Scientist: Which surface of the target does this antibody Fv cover?

Colleague: It lies across several strands of small ribosomal subunit protein bS16, from candidate division Zixibacteria, and reaches into neighboring loops rich in arginine. All the structures and binding effects we discuss are computed, not measured.

Scientist: The target sequence is: MSVKLRLHRMGSKRRPFYRIVATDSRNRRDGRFIEVVGQYHPISKPPVFDVNQERVFYWLKTGSQPSQTVSSLLKQTGVWNKWLKLKKGESVSEMEVKKEVRQTSRKKSKKKQAKPEQATEAKA

The starting antibody is: VH: QVQLVQSGAEVKKPGASVKVSCKAFGYTFRFYFIHWVRQAPGQGLEWVGWIDAVNGETRYAQKFQGRVTMTRDTSISTAYMELSRLRSDDTAVYYCARDNLQLEDALASWGQGTMVTVSS VL: DIQMTQSPSSVSASVGDRVTIACQASQYIDDFLNWYQQRPGKAPQLLIYKASSLESGVPSRFSGSGSGTDFTLTINSLQPEDFATYYCQQGYDDIFTFGGGTKLEIK

How do the two meet?

Colleague: I'll call the antibody's heavy and light chains HC and LC, and number each chain sequentially. The first two HC loops rest on the strands carrying target Val36 to Gln39 and Asp50 to Asn52. The third reaches target Arg19, Phe33 and Gly11, while the LC meets target Lys13, Arg14 and Arg32. Each design is compared with the parent sequence, meaning the best one so far.

Scientist: What happens on changing HC tyrosine 32 to glutamate?

Colleague: That design is expected to be a weaker binder. HC Tyr32, in the first loop, lies against target Arg19 and Val36. Glutamate might seem a natural partner for arginine, but it gives up the ring that covers both residues. The variant has no reliable modelled pose, so that explanation is an inference from the parent sequence.

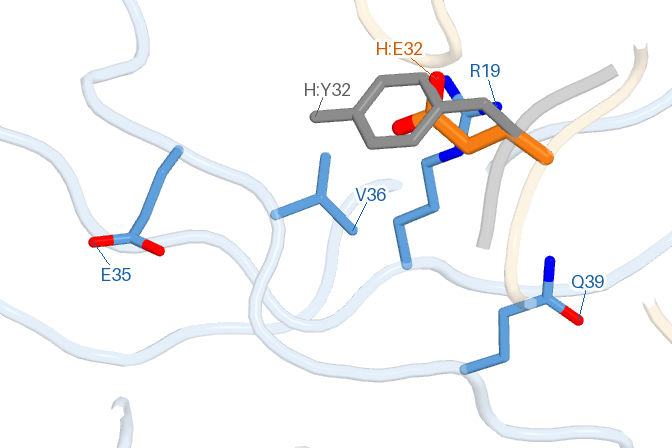
HC tyrosine 32 (gray) to glutamate (orange), overlaid on the parent pose, with target Arg19, Glu35, Val36 and Gln39 in blue. Only one of the repeated predictions is pictured each time, with dashes for its possible hydrogen bonds; the description keeps to bonds found in a majority of the models.

Scientist: And HC valine 54 to tyrosine?

Colleague: A much stronger binder is expected, and this becomes the parent sequence. The valine, in the second HC loop, touches only target Gln39. Tyrosine keeps that contact, extends to target His41 and Asp50, and hydrogen bonds to Asp50. The broader coverage apparently outweighs a lost backbone hydrogen bond from HC Asn100 to target Arg19.

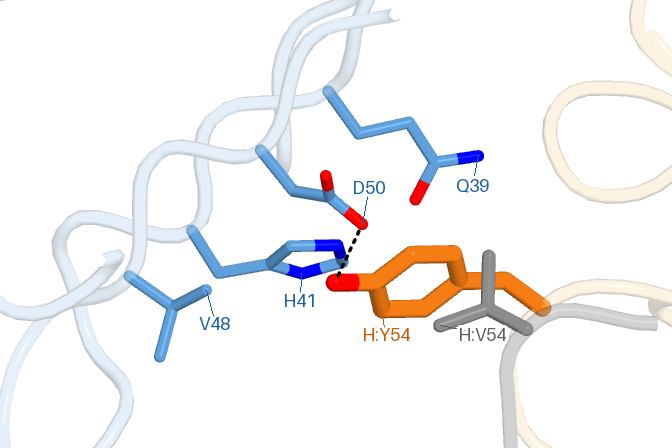
HC valine 54 to tyrosine, beside target Gln39, His41, Val48 and Asp50.

Scientist: What about HC leucine 101 to aspartate?

Colleague: It is expected to be a stronger binder, so the substitution is carried forward. In the third HC loop, both residues hydrogen bond through their backbone to target Arg19 and rest against target Phe33 and Val36. The contact with target Glu35 goes. Nearby, HC Tyr32 trades a hydrogen bond to the target Val36 backbone for contact with Arg19. A negative charge may suit this arginine-rich neighborhood, but no new salt bridge appears, so the contacts don't fully explain the gain.

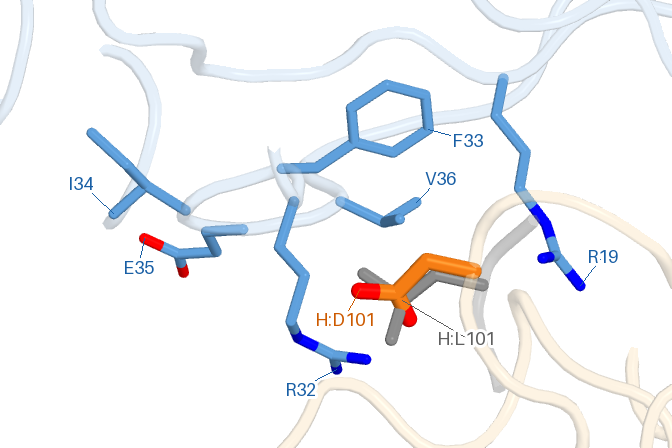
HC leucine 101 to aspartate, with target Arg19, Arg32, Phe33, Glu35 and Val36.

Scientist: Suppose we combine HC phenylalanine 31 to asparagine with LC aspartate 94 to leucine.

Colleague: The pair is expected to give a much weaker binder. HC Phe31 nestles against target Val36 through Gln39 and Asp50 through Asn52, a broad patch that a small, polar asparagine probably cannot fill. Leucine also cannot make the salt bridge that LC Asp94, in the third LC loop, forms with target Arg14. The variant can't be placed with confidence, and neither substitution can take the blame alone.

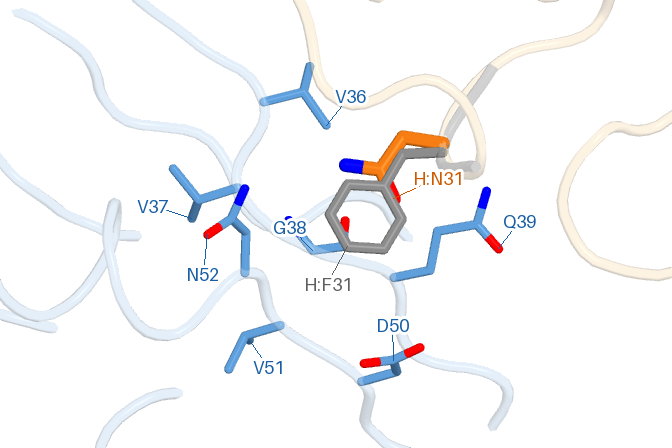
HC phenylalanine 31 to asparagine, overlaid on the parent pose, with target Val36 to Gln39 and Asp50 to Asn52.

Scientist: How does HC tyrosine 32 to lysine fare?

Colleague: This one is expected to be a much weaker binder. Lysine touches target Arg19 and Val36 just as tyrosine does, so the contacts alone don't account for it. Plausibly, a flexible chain is a poor replacement for a flat ring, and a positive charge beside Arg19 adds a penalty.

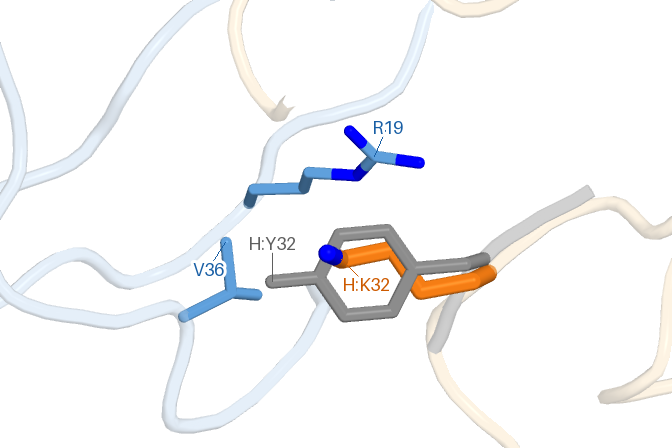
HC tyrosine 32 to lysine, next to target Arg19 and Val36.

Scientist: What does LC aspartate 94 to tyrosine do?

Colleague: Predicted binding is about the same, so the parent sequence stays. The salt bridge to target Arg14 gives way to a hydrogen bond with the target Ser12 backbone and contact with target Arg15. HC Asp52 and Glu57 gain salt bridges to that same Arg15, while HC Glu104 loses touch with target Met10. The gains and losses seem to cancel.

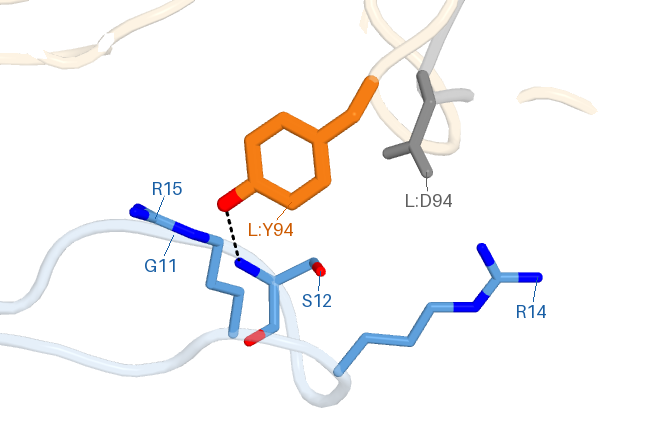
LC aspartate 94 to tyrosine, near target Gly11, Ser12, Arg14 and Arg15.

Scientist: And HC tyrosine 54 to threonine, together with LC tyrosine 92 to glutamine?

Colleague: We expect a weaker binder. Threonine touches and hydrogen bonds to target Gln39, but no longer reaches His41 or Asp50. LC Tyr92 only grazes target Lys13, and glutamine there finds no lasting partner. Among other shifts, HC Arg30 and Arg59 come near the like charges of target Lys99 and Arg15, respectively. Losing the HC ring seems the likelier cause, though this design doesn't isolate it.

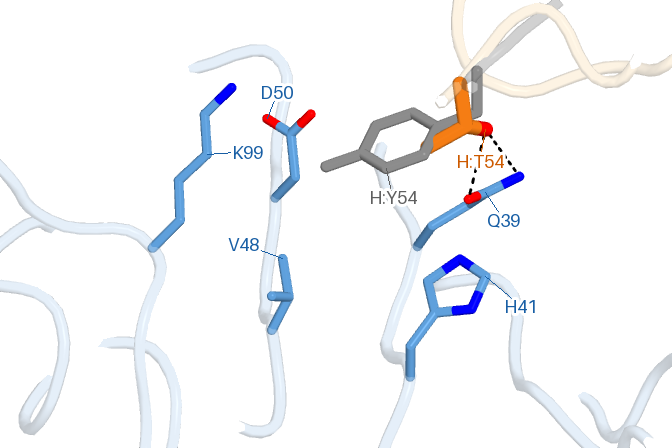
HC tyrosine 54 to threonine, with target Gln39, His41, Val48, Asp50 and Lys99.

Scientist: What about HC tyrosine 54 to glutamate?

Colleague: That is expected to be a much weaker binder. The ring's contacts with target Gln39, His41 and Asp50 disappear, and a negative charge now sits close to Asp50. HC Arg30 again approaches target Lys99. Repulsion probably compounds the loss of packing.

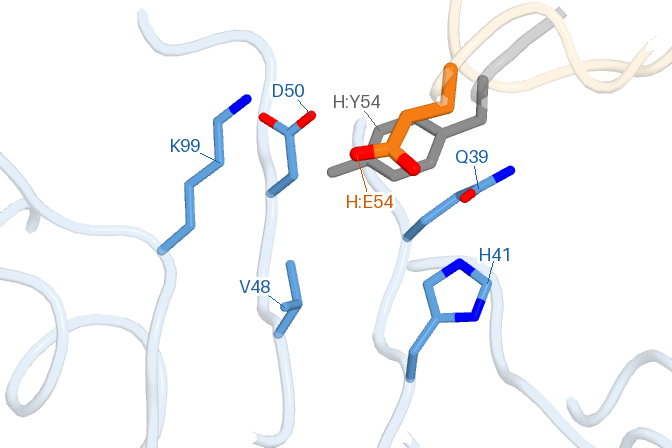
HC tyrosine 54 to glutamate, with target Gln39, His41, Val48, Asp50 and Lys99.

Scientist: How about HC glutamate 104 to threonine?

Colleague: A weaker binder is the expectation. From the third HC loop, the glutamate leans on target Met10 and hydrogen bonds to the target Gly11 backbone. Threonine merely brushes target Met10, Phe17 and Arg19, and is presumably too short to keep that bond. HC Thr28 also stops packing against target Asn52.

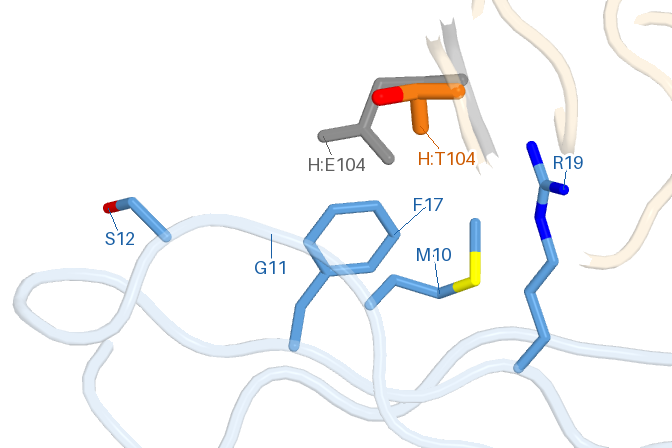
HC glutamate 104 to threonine, near target Met10, Gly11, Ser12, Phe17 and Arg19.

Scientist: What comes of HC tyrosine 54 to phenylalanine plus LC phenylalanine 32 to lysine?

Colleague: Together they are expected to make a stronger binder, and both enter the parent sequence. HC Phe54 lacks the hydrogen bond to target Asp50, but still lies against Gln39, His41 and Asp50, and adds the hydrophobic target Val48. In the first LC loop, Phe32 hardly reaches target Lys13, and the lysine has no consistent contact. Elsewhere, HC Phe33 and Trp50 settle against target Arg15, while packing on target Asn52 by HC Thr28 and on Met10 by HC Glu104 is lost. The hydroxyl looks dispensable, but the credit can't be divided between the substitutions.

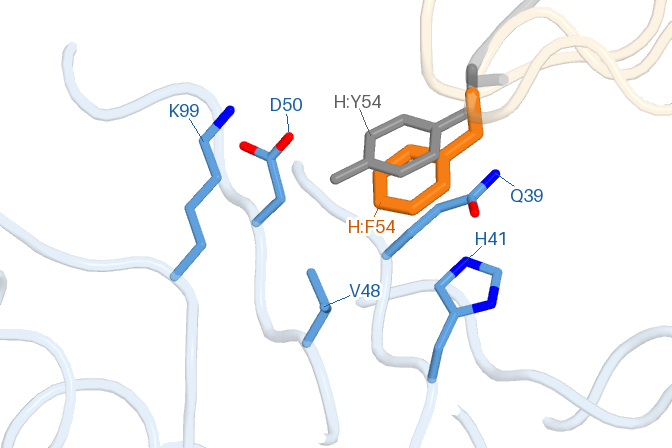
HC tyrosine 54 to phenylalanine, with target Gln39, His41, Val48, Asp50 and Lys99.

Scientist: And HC phenylalanine 31 to lysine with HC glutamine 102 to valine?

Colleague: This design is expected to be a much weaker binder. Lysine brings a charge to where the ring fits against target Val36, Val37 and Val51. HC Gln102 rests on target Phe33 and makes a backbone hydrogen bond to target His8, which a branched valine might disturb. With two substitutions and no trustworthy pose, both explanations are tentative.

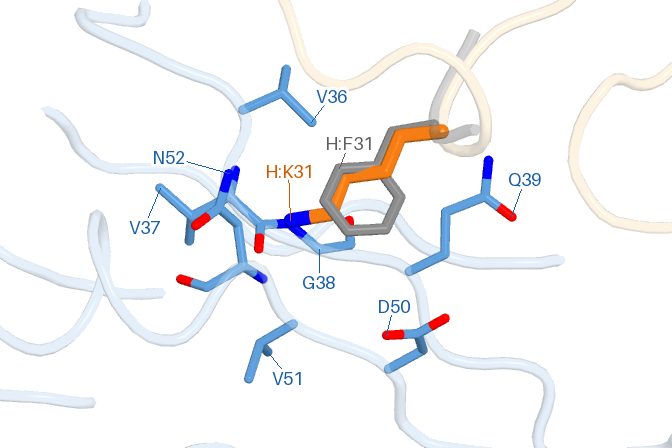
HC phenylalanine 31 to lysine, overlaid on the parent pose, with target Val36 to Gln39 and Asp50 to Asn52.

Scientist: What about HC phenylalanine 31 to leucine, with LC aspartate 93 to lysine?

Colleague: Again a much weaker binder is expected. Leucine still touches target Val36 through Gln39, but loses Asp50 through Asn52 and its backbone hydrogen bond to Gln39. The LC lysine gives up the aspartate's salt bridge with target Arg14 and gains nothing steady. The whole pose shifts, and HC Tyr32, Trp50 and Phe54 each lose contact with part of the target. This suggests that hydrophobicity without the ring's size is insufficient, although the charge reversal may contribute too.

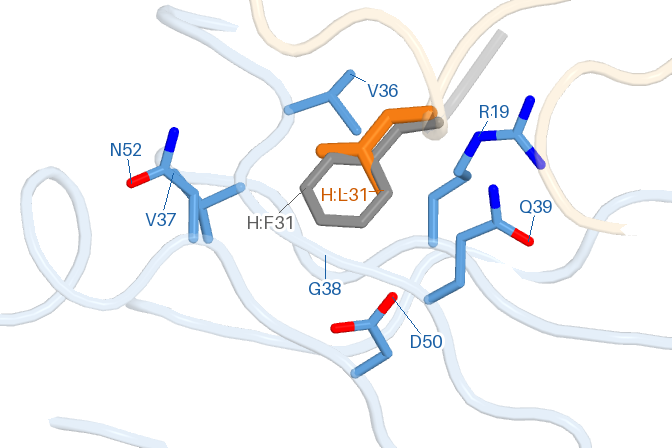
HC phenylalanine 31 to leucine, with target Arg19, Val36 to Gln39, Asp50 and Asn52.

Scientist: How does HC tyrosine 32 to phenylalanine compare?

Colleague: It is expected to be a comparable binder, and the parent sequence keeps tyrosine. Either ring lies against target Arg19 and Val36. Taken with the glutamate and lysine designs, this implies that the ring matters here and the hydroxyl adds little.

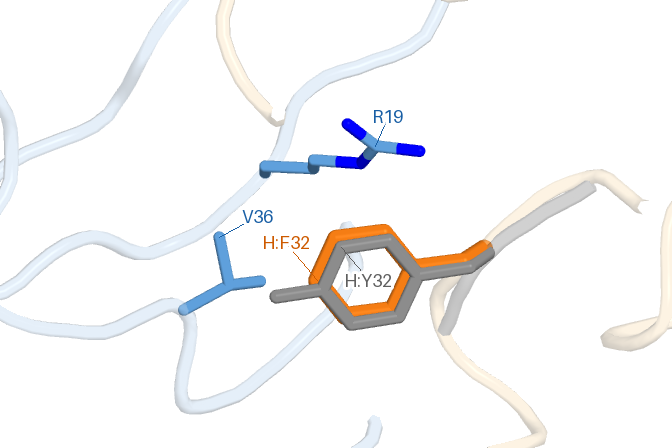
HC tyrosine 32 to phenylalanine, next to target Arg19 and Val36.

Scientist: Suppose we pair HC arginine 30 to isoleucine with LC aspartate 94 to tyrosine.

Colleague: Expect a much weaker binder. HC Arg30 forms a salt bridge with target Asp50 and a hydrogen bond to the target Val51 backbone, and an isoleucine side chain can do neither. LC Asp94 pairs with target Arg15 in this parent sequence. Since the same LC substitution is about neutral alone, suspicion falls on losing the arginine. But that comparison involves an earlier parent sequence, and this variant's pose is uncertain.

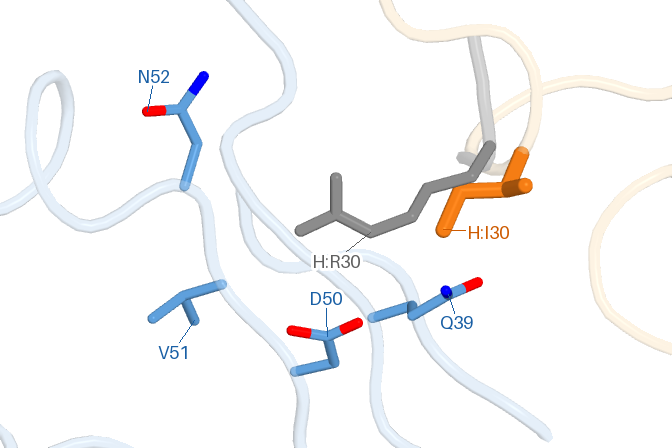
HC arginine 30 to isoleucine, near target Gln39, Asp50, Val51 and Asn52.

Scientist: And HC tyrosine 32 to phenylalanine with HC glutamine 102 to aspartate?

Colleague: Expected binding is essentially unchanged, so neither is adopted. The ring still meets target Arg19 and Val36. Aspartate keeps the backbone hydrogen bond to target His8 but loses contact with target Phe33. Target Arg15 also loses its contacts with HC Phe33, HC Glu104 and LC Asp94, apparently at little net cost.

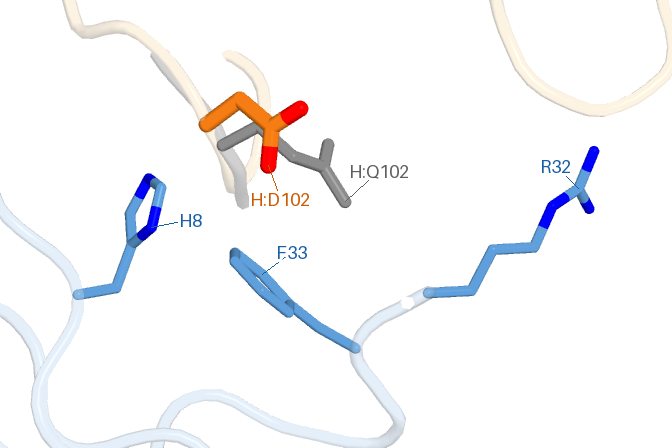
HC glutamine 102 to aspartate, near target His8, Arg32 and Phe33.

Scientist: Which design comes out best overall?

Colleague: The one carrying HC valine 54 to phenylalanine, HC leucine 101 to aspartate and LC phenylalanine 32 to lysine. It is expected to be a much stronger binder than the starting antibody, and its interface is modelled with confidence. Its sequence is: VH: QVQLVQSGAEVKKPGASVKVSCKAFGYTFRFYFIHWVRQAPGQGLEWVGWIDAFNGETRYAQKFQGRVTMTRDTSISTAYMELSRLRSDDTAVYYCARDNDQLEDALASWGQGTMVTVSS VL: DIQMTQSPSSVSASVGDRVTIACQASQYIDDKLNWYQQRPGKAPQLLIYKASSLESGVPSRFSGSGSGTDFTLTINSLQPEDFATYYCQQGYDDIFTFGGGTKLEIK

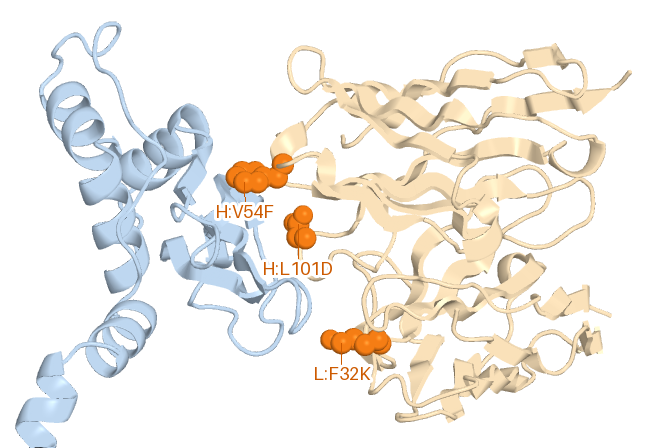
The final complex, with the target in pale blue, the antibody in pale orange and side chains that differ from the start as orange spheres.

Scientist: So what does this target want from a binder?

Colleague: The predictions favor aromatic rings spread over its strands: phenylalanine at HC 31, tyrosine or phenylalanine at HC 32 against target Arg19 and Val36, and another such ring at HC 54 reaching target His41 and Asp50. Around them, they favor aspartate over leucine at HC 101, glutamate at HC 104 to reach the target Gly11 backbone, and arginine at HC 30 to pair with target Asp50. The evidence for HC 30 and 31 comes only from paired substitutions, while LC 94 and HC 102 look more tolerant. The predictions argue against replacing those rings with smaller or charged side chains, especially a positive charge at HC 32 beside target Arg19 or a negative one at HC 54 beside target Asp50.